Side chains at the interface of a minibinder with NAD kinase

Let us begin with a leucine in a loop of our target, NAD kinase. It met the starting design, a 63-residue minibinder, in two ways: its backbone hydrogen-bonded to a binder strand, while its side chain nestled against side chains of that same strand. All the structures and binding effects here were computed, and only experiments could confirm them.

Target sequence: MGKDIKKAVIIVNLLKNEAEQLVNEITDYLRSKNIQSEVFGYSGEPITPEIENADVAFALGGDGTVLFSARTLAKLRVPVLAVNMGDFGFITEVCKDEWKDTFEDFLNGQLELSKRLMLKTCIIRDKKKIAEFHCLNDSVISAYGISKMIRLSVSLNETTLGKYRADGVIVSTPTGSTAYSAAAGGPLLEPEMDAVLLNPICPFSLSNRPLVIPSDKKIKIFVEHEQRAEVMLTVDGQTVFPLKPEDVVTFEQAPEKALLISSDKRNFYEILRAKLKWSGGPDA

Starting binder sequence: MWVPVTLTDDDGNTVEAEVLLDDDGNMIAISLFPVEVDDDEEALFVVRQDGNKFPVKIYIRKK

Co-folded model of the target and the binder:
């Protein structure tokens, strides 16, 4: 019936003024339940904490803290309770004053896990894999600096989709559809669907529309040899990797999904109405 | 091969799309066209999954 939780980790954004108070509240509560805890501070820059095991994690902060936590904990299959230190968001569904009730419901087995597709991005240079990244939101290929067109060739599995001339291209998970992709004009995807989104940024051709692609397909992007700007890969808005002409960047679903503890206070469509102020539609 | 389709939500809103099929007829991508709205409006799509189908939900609002 209930969950057997013996060890928790707390990943916290140290730049938030109220973070220490909330950490103390959570650690005191966990101690009262005989749950061991370990705290890892995160200050907006990537760190690599050595986490060997845990039964649950708290991510305290905003979306950046959740992105970091999800990437770090997915291989361990550790569910993450994302607590927003401000107002709720699309991946930080729980406000700071809701964490205890939500965690109690999780311990009692009353909450489902939201299984979020992650992308694995690989860079192939001179026929060798030279880097690999995982993302919960997106991987973005773009020019370094101000608004310079880059030249990319895109294929899907073995089917050539064509050449893209644009400021960049976003390869997004469903979770990431509400982030950069939305600002670039892409559709939203329900967070748990098994699809990815390929969305060009300011494309020269209007025929380069956003594409929704089943998640079992492999996207390959060739960085063409003629470029006017340096080309870079940005992963979840947090990691930057410079690309060179003739690099091949591949995108496919990661082996593990991120596990987020769902809020019982609101669903995706309620968050959507609140955050985007949309009216109408049947099931807000 | 791109095949034109019309997607309809439960409220009767429609969006034009194209589906890319492989040589075996399996879908490998969906390209969505802009929703036709009045000049003072904008549209938002939410794509969903229902088994092997990708229904949409379309919201229209004044700018």
């Amino acid at each position: 019936m209930g969950k057997d939780i013996k060890k928790a980790v707390i990943i916290v954004n140290l730049l938030k003024n109220e973070a220490e108070q909330l950490v103390n509240e959570i650690t005191d509560y966990l101690r009262s339940k005989n749950i061991q805890s370990e705290v890892f501070g995160y200050s907006g820059e990537p760190i690599t904490p050595e986490i060997e095991n845990a039964d649950v994690a708290f991510a305290l902060g905003g979306d950046g803290t959740v992105l970091f936590s999800a990437r770090t904990l997915a291989k361990l299959r550790v569910p993450v309770l994302a607590v927003n230190m401000g107002d709720f968001g699309f991946i930080t569904e729980v406000c700071k004053d809701e964490w205890k009730d939500t965690f109690e419901d999780f311990l009692n087995g009353q909450l489902e896990l939201s299984k979020r597709l992650m992308l694995k991005t690989c860079i192939i240079r001179d026929k060798k894999k030279i880097a690999e990244f995982h993302c919960l939101n997106d991987s973005v290929i773009s020019a370094y600096g101000i608004s310079k067109m880059i030249r990319l060739s895109v294929s899907l599995n073995e089917t050539t989709l064509g050449k893209y001339r644009a400021d960049g291209v976003i390869v997004s998970t469903p979770t990431g559809s509400t982030a950069y992709s939305a600002a670039a004009g892409g559709p939203l995807l329900e967070p748990e669907m098994d699809a990815v989104l390929l969305n060009p940024i300011c494309p020269f051709s209007l025929s380069n529309r956003p594409l929704v692609i089943p998640s079992d397909k492999k996207i390959k992007i060739f960085v063409e040899h003629e470029q006017r700007a340096e080309v870079m890969l940005t992963v979840d808005g947090q990691t930057v990797f410079p690309l060179k002409p003739e690099d091949v960047v591949t995108f496919e679903q990661a082996p593990e999904k991120a596990l987020l503890i769902s809020s019982d206070k609101r669903n995706f469509y309620e968050i959507l109405r609140a955050k985007l102020k949309w009216s109408g539609g049947p099931d807000a | 091969m791109w095949v034109p389709v019309t997607l309809t939500d439960d409220d009767g809103n429609t969006v034009e799309a194209e589906v890319l099929l492989d040589d075996d007829g399996n879908m490998i991508a969906i390209s969505l066209f802009p929703v036709e709205v009045d000049d003072d409006e904008e549209a938002l799509f939410v794509v969903r999954q229902d088994g092997n189908k990708f229904p949409v939900k379309i919201y229209i609002r004044k700018k």

That leucine was target Leu188, and its partner was the binder's fourth strand. The third strand paired with target Val212, and the fifth reached target Leu276 and Trp278. Each variant was made from the running best, initially the starting design, and compared with it. Every change was in the binder.

Variant 1. With Glu42Pro, in the fourth strand, predicted affinity fell sharply. The glutamate had only brushed target Trp278, and the variant could not be placed reliably on the target. Proline lacks a backbone NH and restricts the chain's shape, so a distorted strand seemed a likelier cause than the loss of that faint contact.

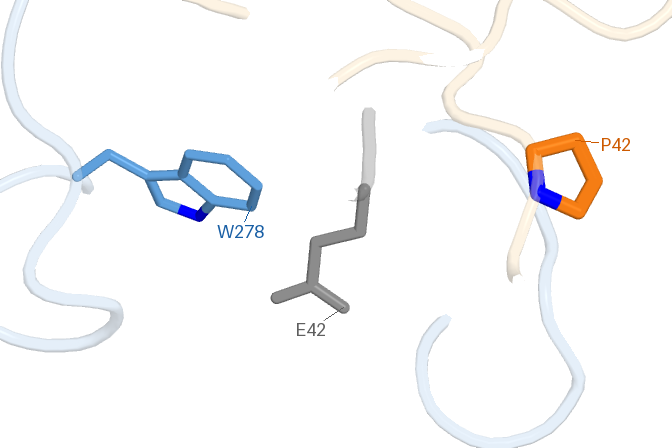
Glu42Pro near target Trp278, overlaid on the earlier pose, with the old side chain gray, the new one orange and the target blue. Only one of the repeated predictions is pictured each time, with dashes for its possible hydrogen bonds; the text goes by what most predictions agree on, which may be fewer bonds.

Variant 2. Met27Asp, in a loop, and Arg61Ile, in the fifth strand, were together disfavored by the calculation. Met27 had grazed target Pro214 and Lys217, while Arg61 had hydrogen-bonded to the backbone of target Leu276 and leaned on Trp278. No dependable complex emerged. An isoleucine side chain cannot make that bond, although either change could have been responsible.

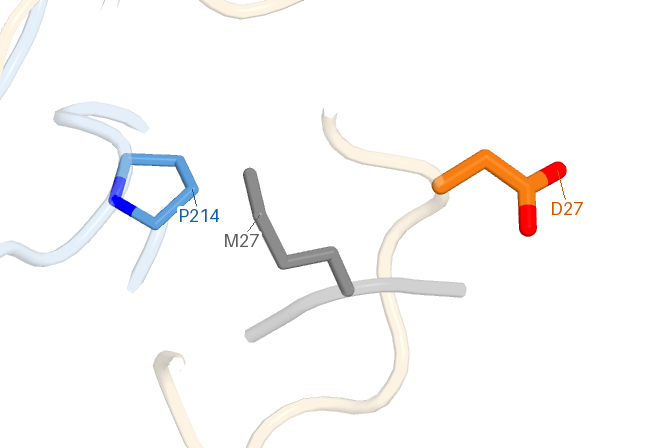
Met27Asp beside target Pro214, overlaid on the earlier pose.

Variant 3. Next came Arg48Asn, in a loop, with Lys57Asn, in the fifth strand, and the modelled interface deteriorated badly. Arg48 had rested against target Glu190, whereas Lys57 had no consistent partner on the target. Removing a long, positive side chain from beside a glutamate may have hurt, but the new binding geometry was too uncertain to tell.

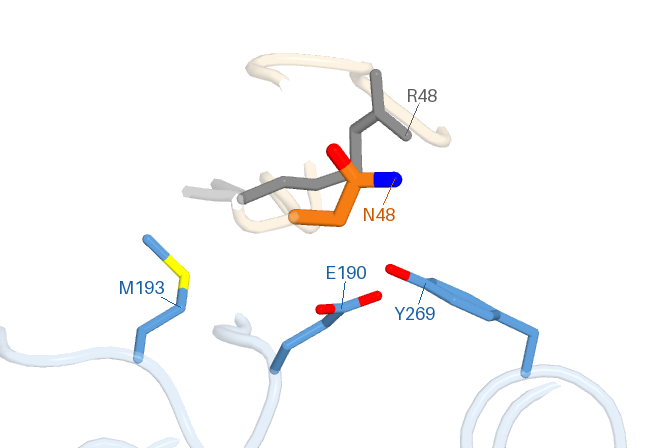
Arg48Asn with target Glu190, Met193 and Tyr269.

Variant 4. Ala29Tyr and Ile30His, neighbours in the third strand, made the modelled interaction much weaker. Ala29 had lightly touched target Leu156, Val212, Ile213 and Pro214, and the backbone of Ile30 had bonded to that of Val212. The variant had no convincing placement. Perhaps a bulky tyrosine or a polar histidine disturbed strand pairing along this nonpolar stretch.

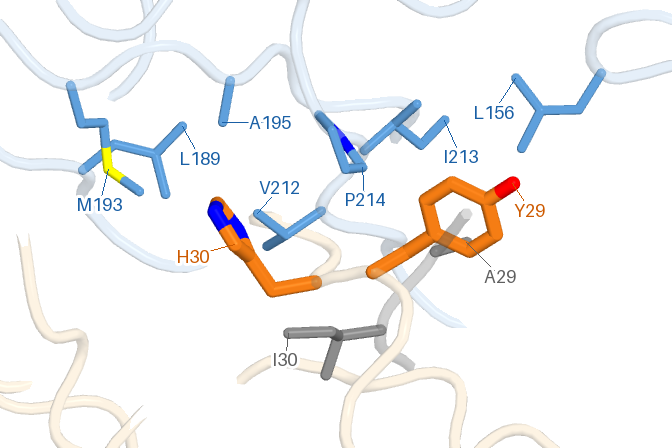
Ala29Tyr and Ile30His overlaid on the earlier pose, near target Leu156, Val212, Ile213 and Pro214.

Variant 5. Asp11Val, in a loop, and Leu32Asp, in the third strand, greatly decreased predicted affinity. Asp11 had made no lasting contact with the target, but Leu32 had sat against target Pro187. A charge beside that nonpolar ring was plausibly costly, though there was no trustworthy complex to inspect. The starting design remained the running best.

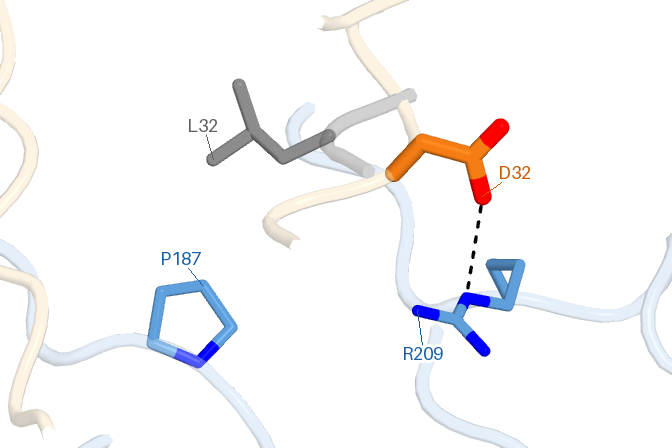
Leu32Asp with target Pro187 and Arg209.

Variant 6. With Ile28Leu, in the third strand, and Phe33Leu, in the following loop, predicted affinity rose. Both leucines kept their predecessors' target partners: Thr159 and Lys217 for position 28, and Arg209 for position 33. Binder Pro34 also settled against Arg209. The leucines may have fitted the hydrocarbon portions of these polar residues better, but their contributions could not be separated. Both were carried forward.

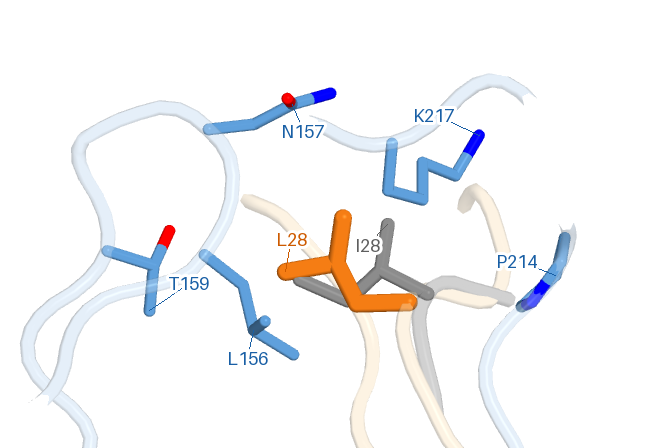
Ile28Leu among target Leu156, Thr159, Pro214 and Lys217.

Variant 7. Gln49Ile, in the loop after the fourth strand, was strongly disfavored by the calculation. Glutamine had lain against target Met193 while hydrogen-bonding to the backbone of target Asp194. Isoleucine offers nonpolar surface but no side-chain donor, which suggested that the polar contact mattered. Where the variant would sit remained unresolved.

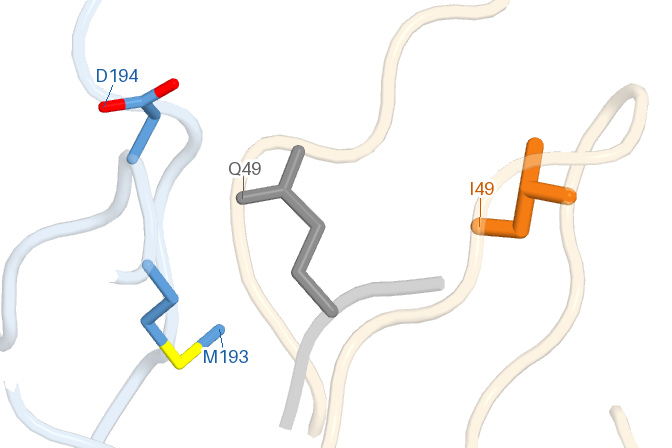
Gln49Ile overlaid on the earlier pose, beside target Met193 and Asp194.

Variant 8. When Ala29Lys and Val47Asn were made in the third and fourth strands, predicted affinity fell steeply. Ala29 had by then been touching target Leu211. Val47 had contacted target Leu189 and formed backbone hydrogen bonds with target Leu188 and Glu190. Each change brought a polar group toward a leucine, a possible explanation that could not be checked without a reliable complex.

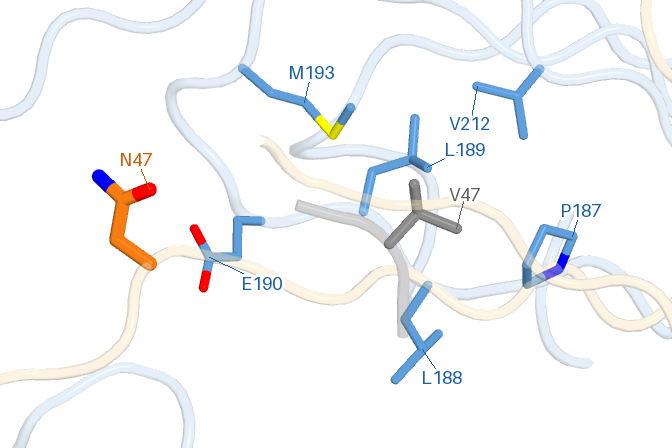
Val47Asn overlaid on the earlier pose, near target Leu188, Leu189, Glu190 and Met193.

Variant 9. Leu32Val, in the third strand, came with the loop change Arg48His, and the modelled interaction got far weaker. Val32 skimmed target Arg209 and Pro210, as leucine had, but no longer reached Pro187. His48 still met target Glu190. Target Arg209 lost its contact with binder Pro34, yet gained a salt bridge to binder Glu18 and a hydrogen bond to binder Ser31. These contacts did not explain so large a decline.

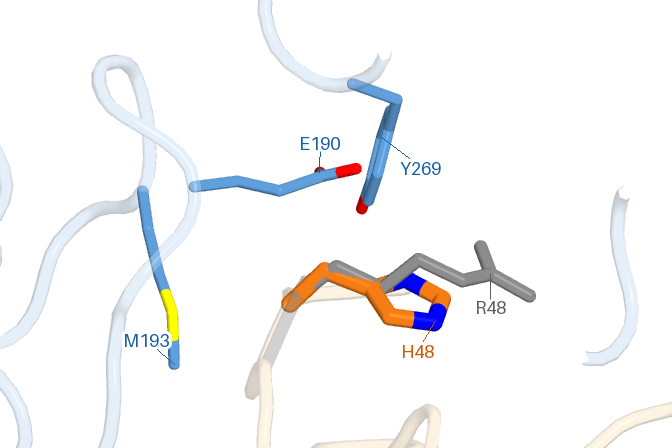
Arg48His with target Glu190, Met193 and Tyr269.

Variant 10. With Ser31Trp in the third strand and Val47Leu in the fourth, the modelled interface improved. Serine had only grazed target Arg209, Pro210 and Leu211, whereas tryptophan pressed against Arg209 and Leu211. Leu47 kept valine's backbone bonds and its contact with target Leu189, and also reached target Pro187, Met193 and Val212. Either larger side chain might have supplied the gain, and both entered the running best.

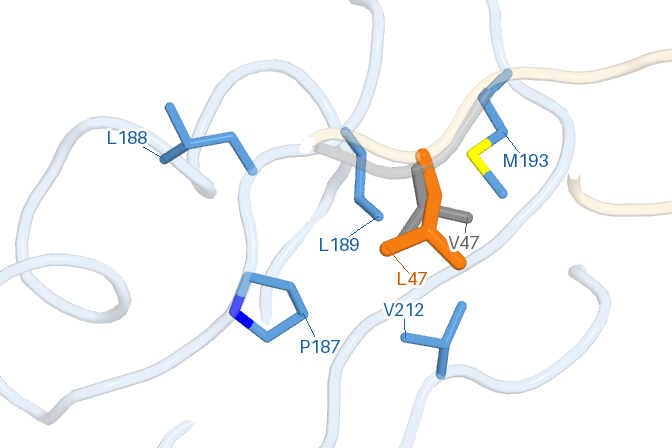
Val47Leu among target Pro187, Leu188, Leu189, Met193 and Val212.

Variant 11. Val46Leu and Ile60His, in the fourth and fifth strands, decreased predicted affinity by a wide margin. Val46 had fitted against target Leu188 and Tyr269, while Ile60 had no regular contact with the target. The variant's position was poorly defined. Leucine may have crowded the interface, or histidine may have unsettled the binder's own fold.

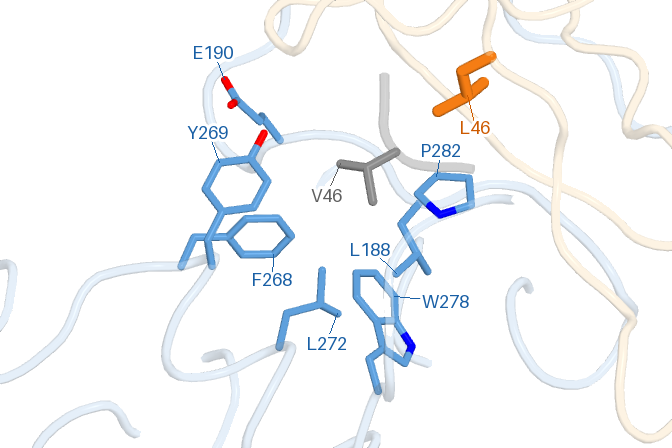
Val46Leu overlaid on the earlier pose, near target Leu188, Phe268, Tyr269 and Leu272.

Variant 12. Ile30Leu, in the third strand, left predicted affinity essentially unchanged. The backbone bond to target Val212 survived, but side-chain packing against it disappeared, while binder Met27 gained contact with target Pro214. These shifts may have offset each other. The running best kept its isoleucine.

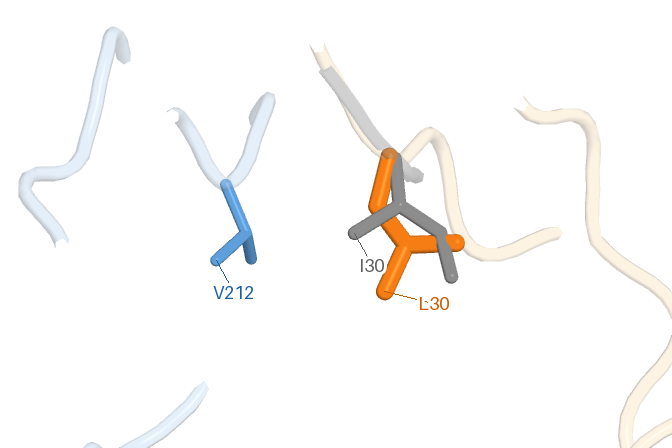
Ile30Leu beside target Val212.

Variant 13. Trp31Ser restored the third strand's serine, and predicted affinity increased greatly. Packing against target Arg209 and Leu211 gave way to a hydrogen bond with the backbone of target Pro210, so a small polar group apparently suited this spot better than a large ring. This became the running best. It differed from variant 6 only by Val47Leu, which isolated that change as beneficial in the calculation, probably because leucine filled the nonpolar patch more fully.

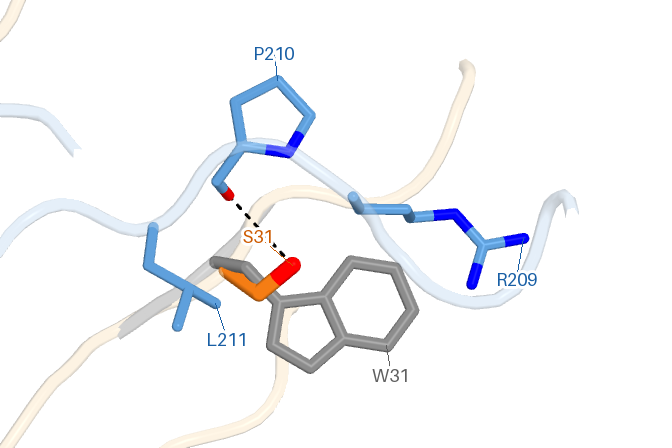
Trp31Ser with target Arg209, Pro210 and Leu211.

Variant 14. Combining Ile30Leu with Tyr59Phe, in the fifth strand, made the modelled interaction weaker. Leu30 again kept only the backbone bond to target Val212, and binder Ser31 lost its bond to target Pro210. Tyr59 had scarcely met target Tyr269, whereas phenylalanine lay against both Tyr269 and Trp278. The added packing evidently did not make up for what was lost, perhaps the serine bond or the tyrosine hydroxyl. Neither change was kept.

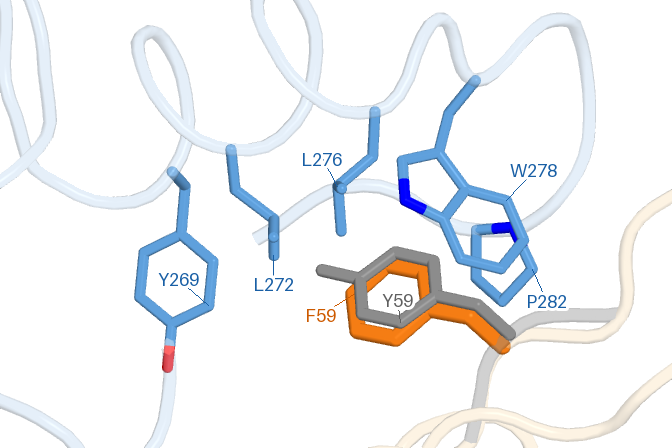
Tyr59Phe near target Tyr269, Leu272, Leu276 and Trp278.

Variant 15. Ile30Leu with Phe45Val, in the fourth strand, was neither clearly favored nor disfavored by the calculation. The positions retained their backbone bonds to target Val212 and Leu188, respectively. Position 30 lost its packing against Val212, binder Ser31 lost its bond to target Pro210, and binder Leu32 took over contact with target Pro187 from Leu47. This suggested that neither the ring at position 45 nor the serine bond was indispensable. The running best stood.

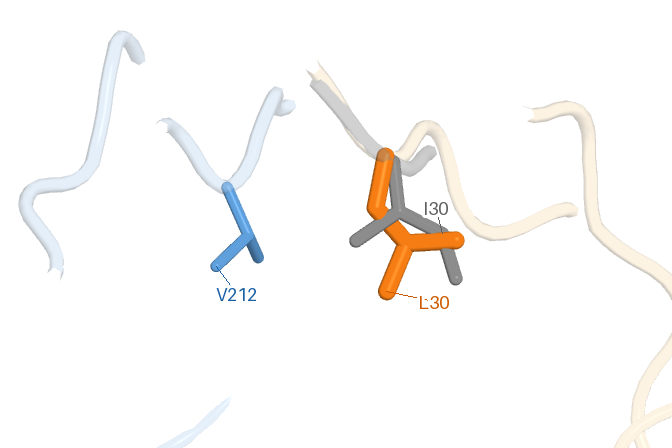
Ile30Leu next to target Val212.

The best design overall was therefore variant 13, which carried Ile28Leu, Phe33Leu and Val47Leu. Its interface was predicted with confidence, and the calculation strongly favored it over the start.

Final binder sequence: MWVPVTLTDDDGNTVEAEVLLDDDGNMLAISLLPVEVDDDEEALFVLRQDGNKFPVKIYIRKK

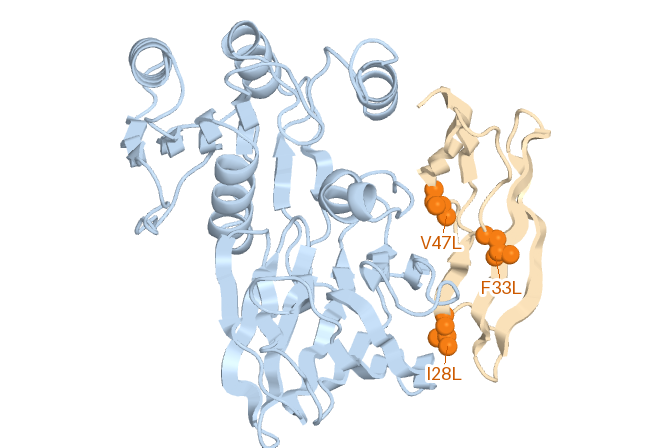
The final complex, with the target pale blue, the binder pale orange and side chains that differ from the start as orange spheres.

So what did this target want from a binder? The predictions favored strands that paired with its backbone, through binder positions 45 and 47 at target Leu188 and Glu190, and position 30 at target Val212. The clearest side-chain gains were leucine over valine at 47, reaching target Pro187, Leu189, Met193 and Val212, and serine over tryptophan at 31. Leucines at 28 and 33 were favored as a pair. Binder Leu44, Val46 and Phe54 supplied further nonpolar packing, Arg48 lay against target Glu190, and Gln49 and Arg61 offered hydrogen bonds to the target's backbone. Leucine at 30 was tolerated alone or with valine at 45.

The predictions argued against proline at binder position 42 and isoleucine at 49. More tentatively, because those changes came in pairs, they disfavored large residues at 29, polar or charged ones at 30, 32 and 47, leucine at 46, phenylalanine at 59, and giving up the arginines at 48 and 61.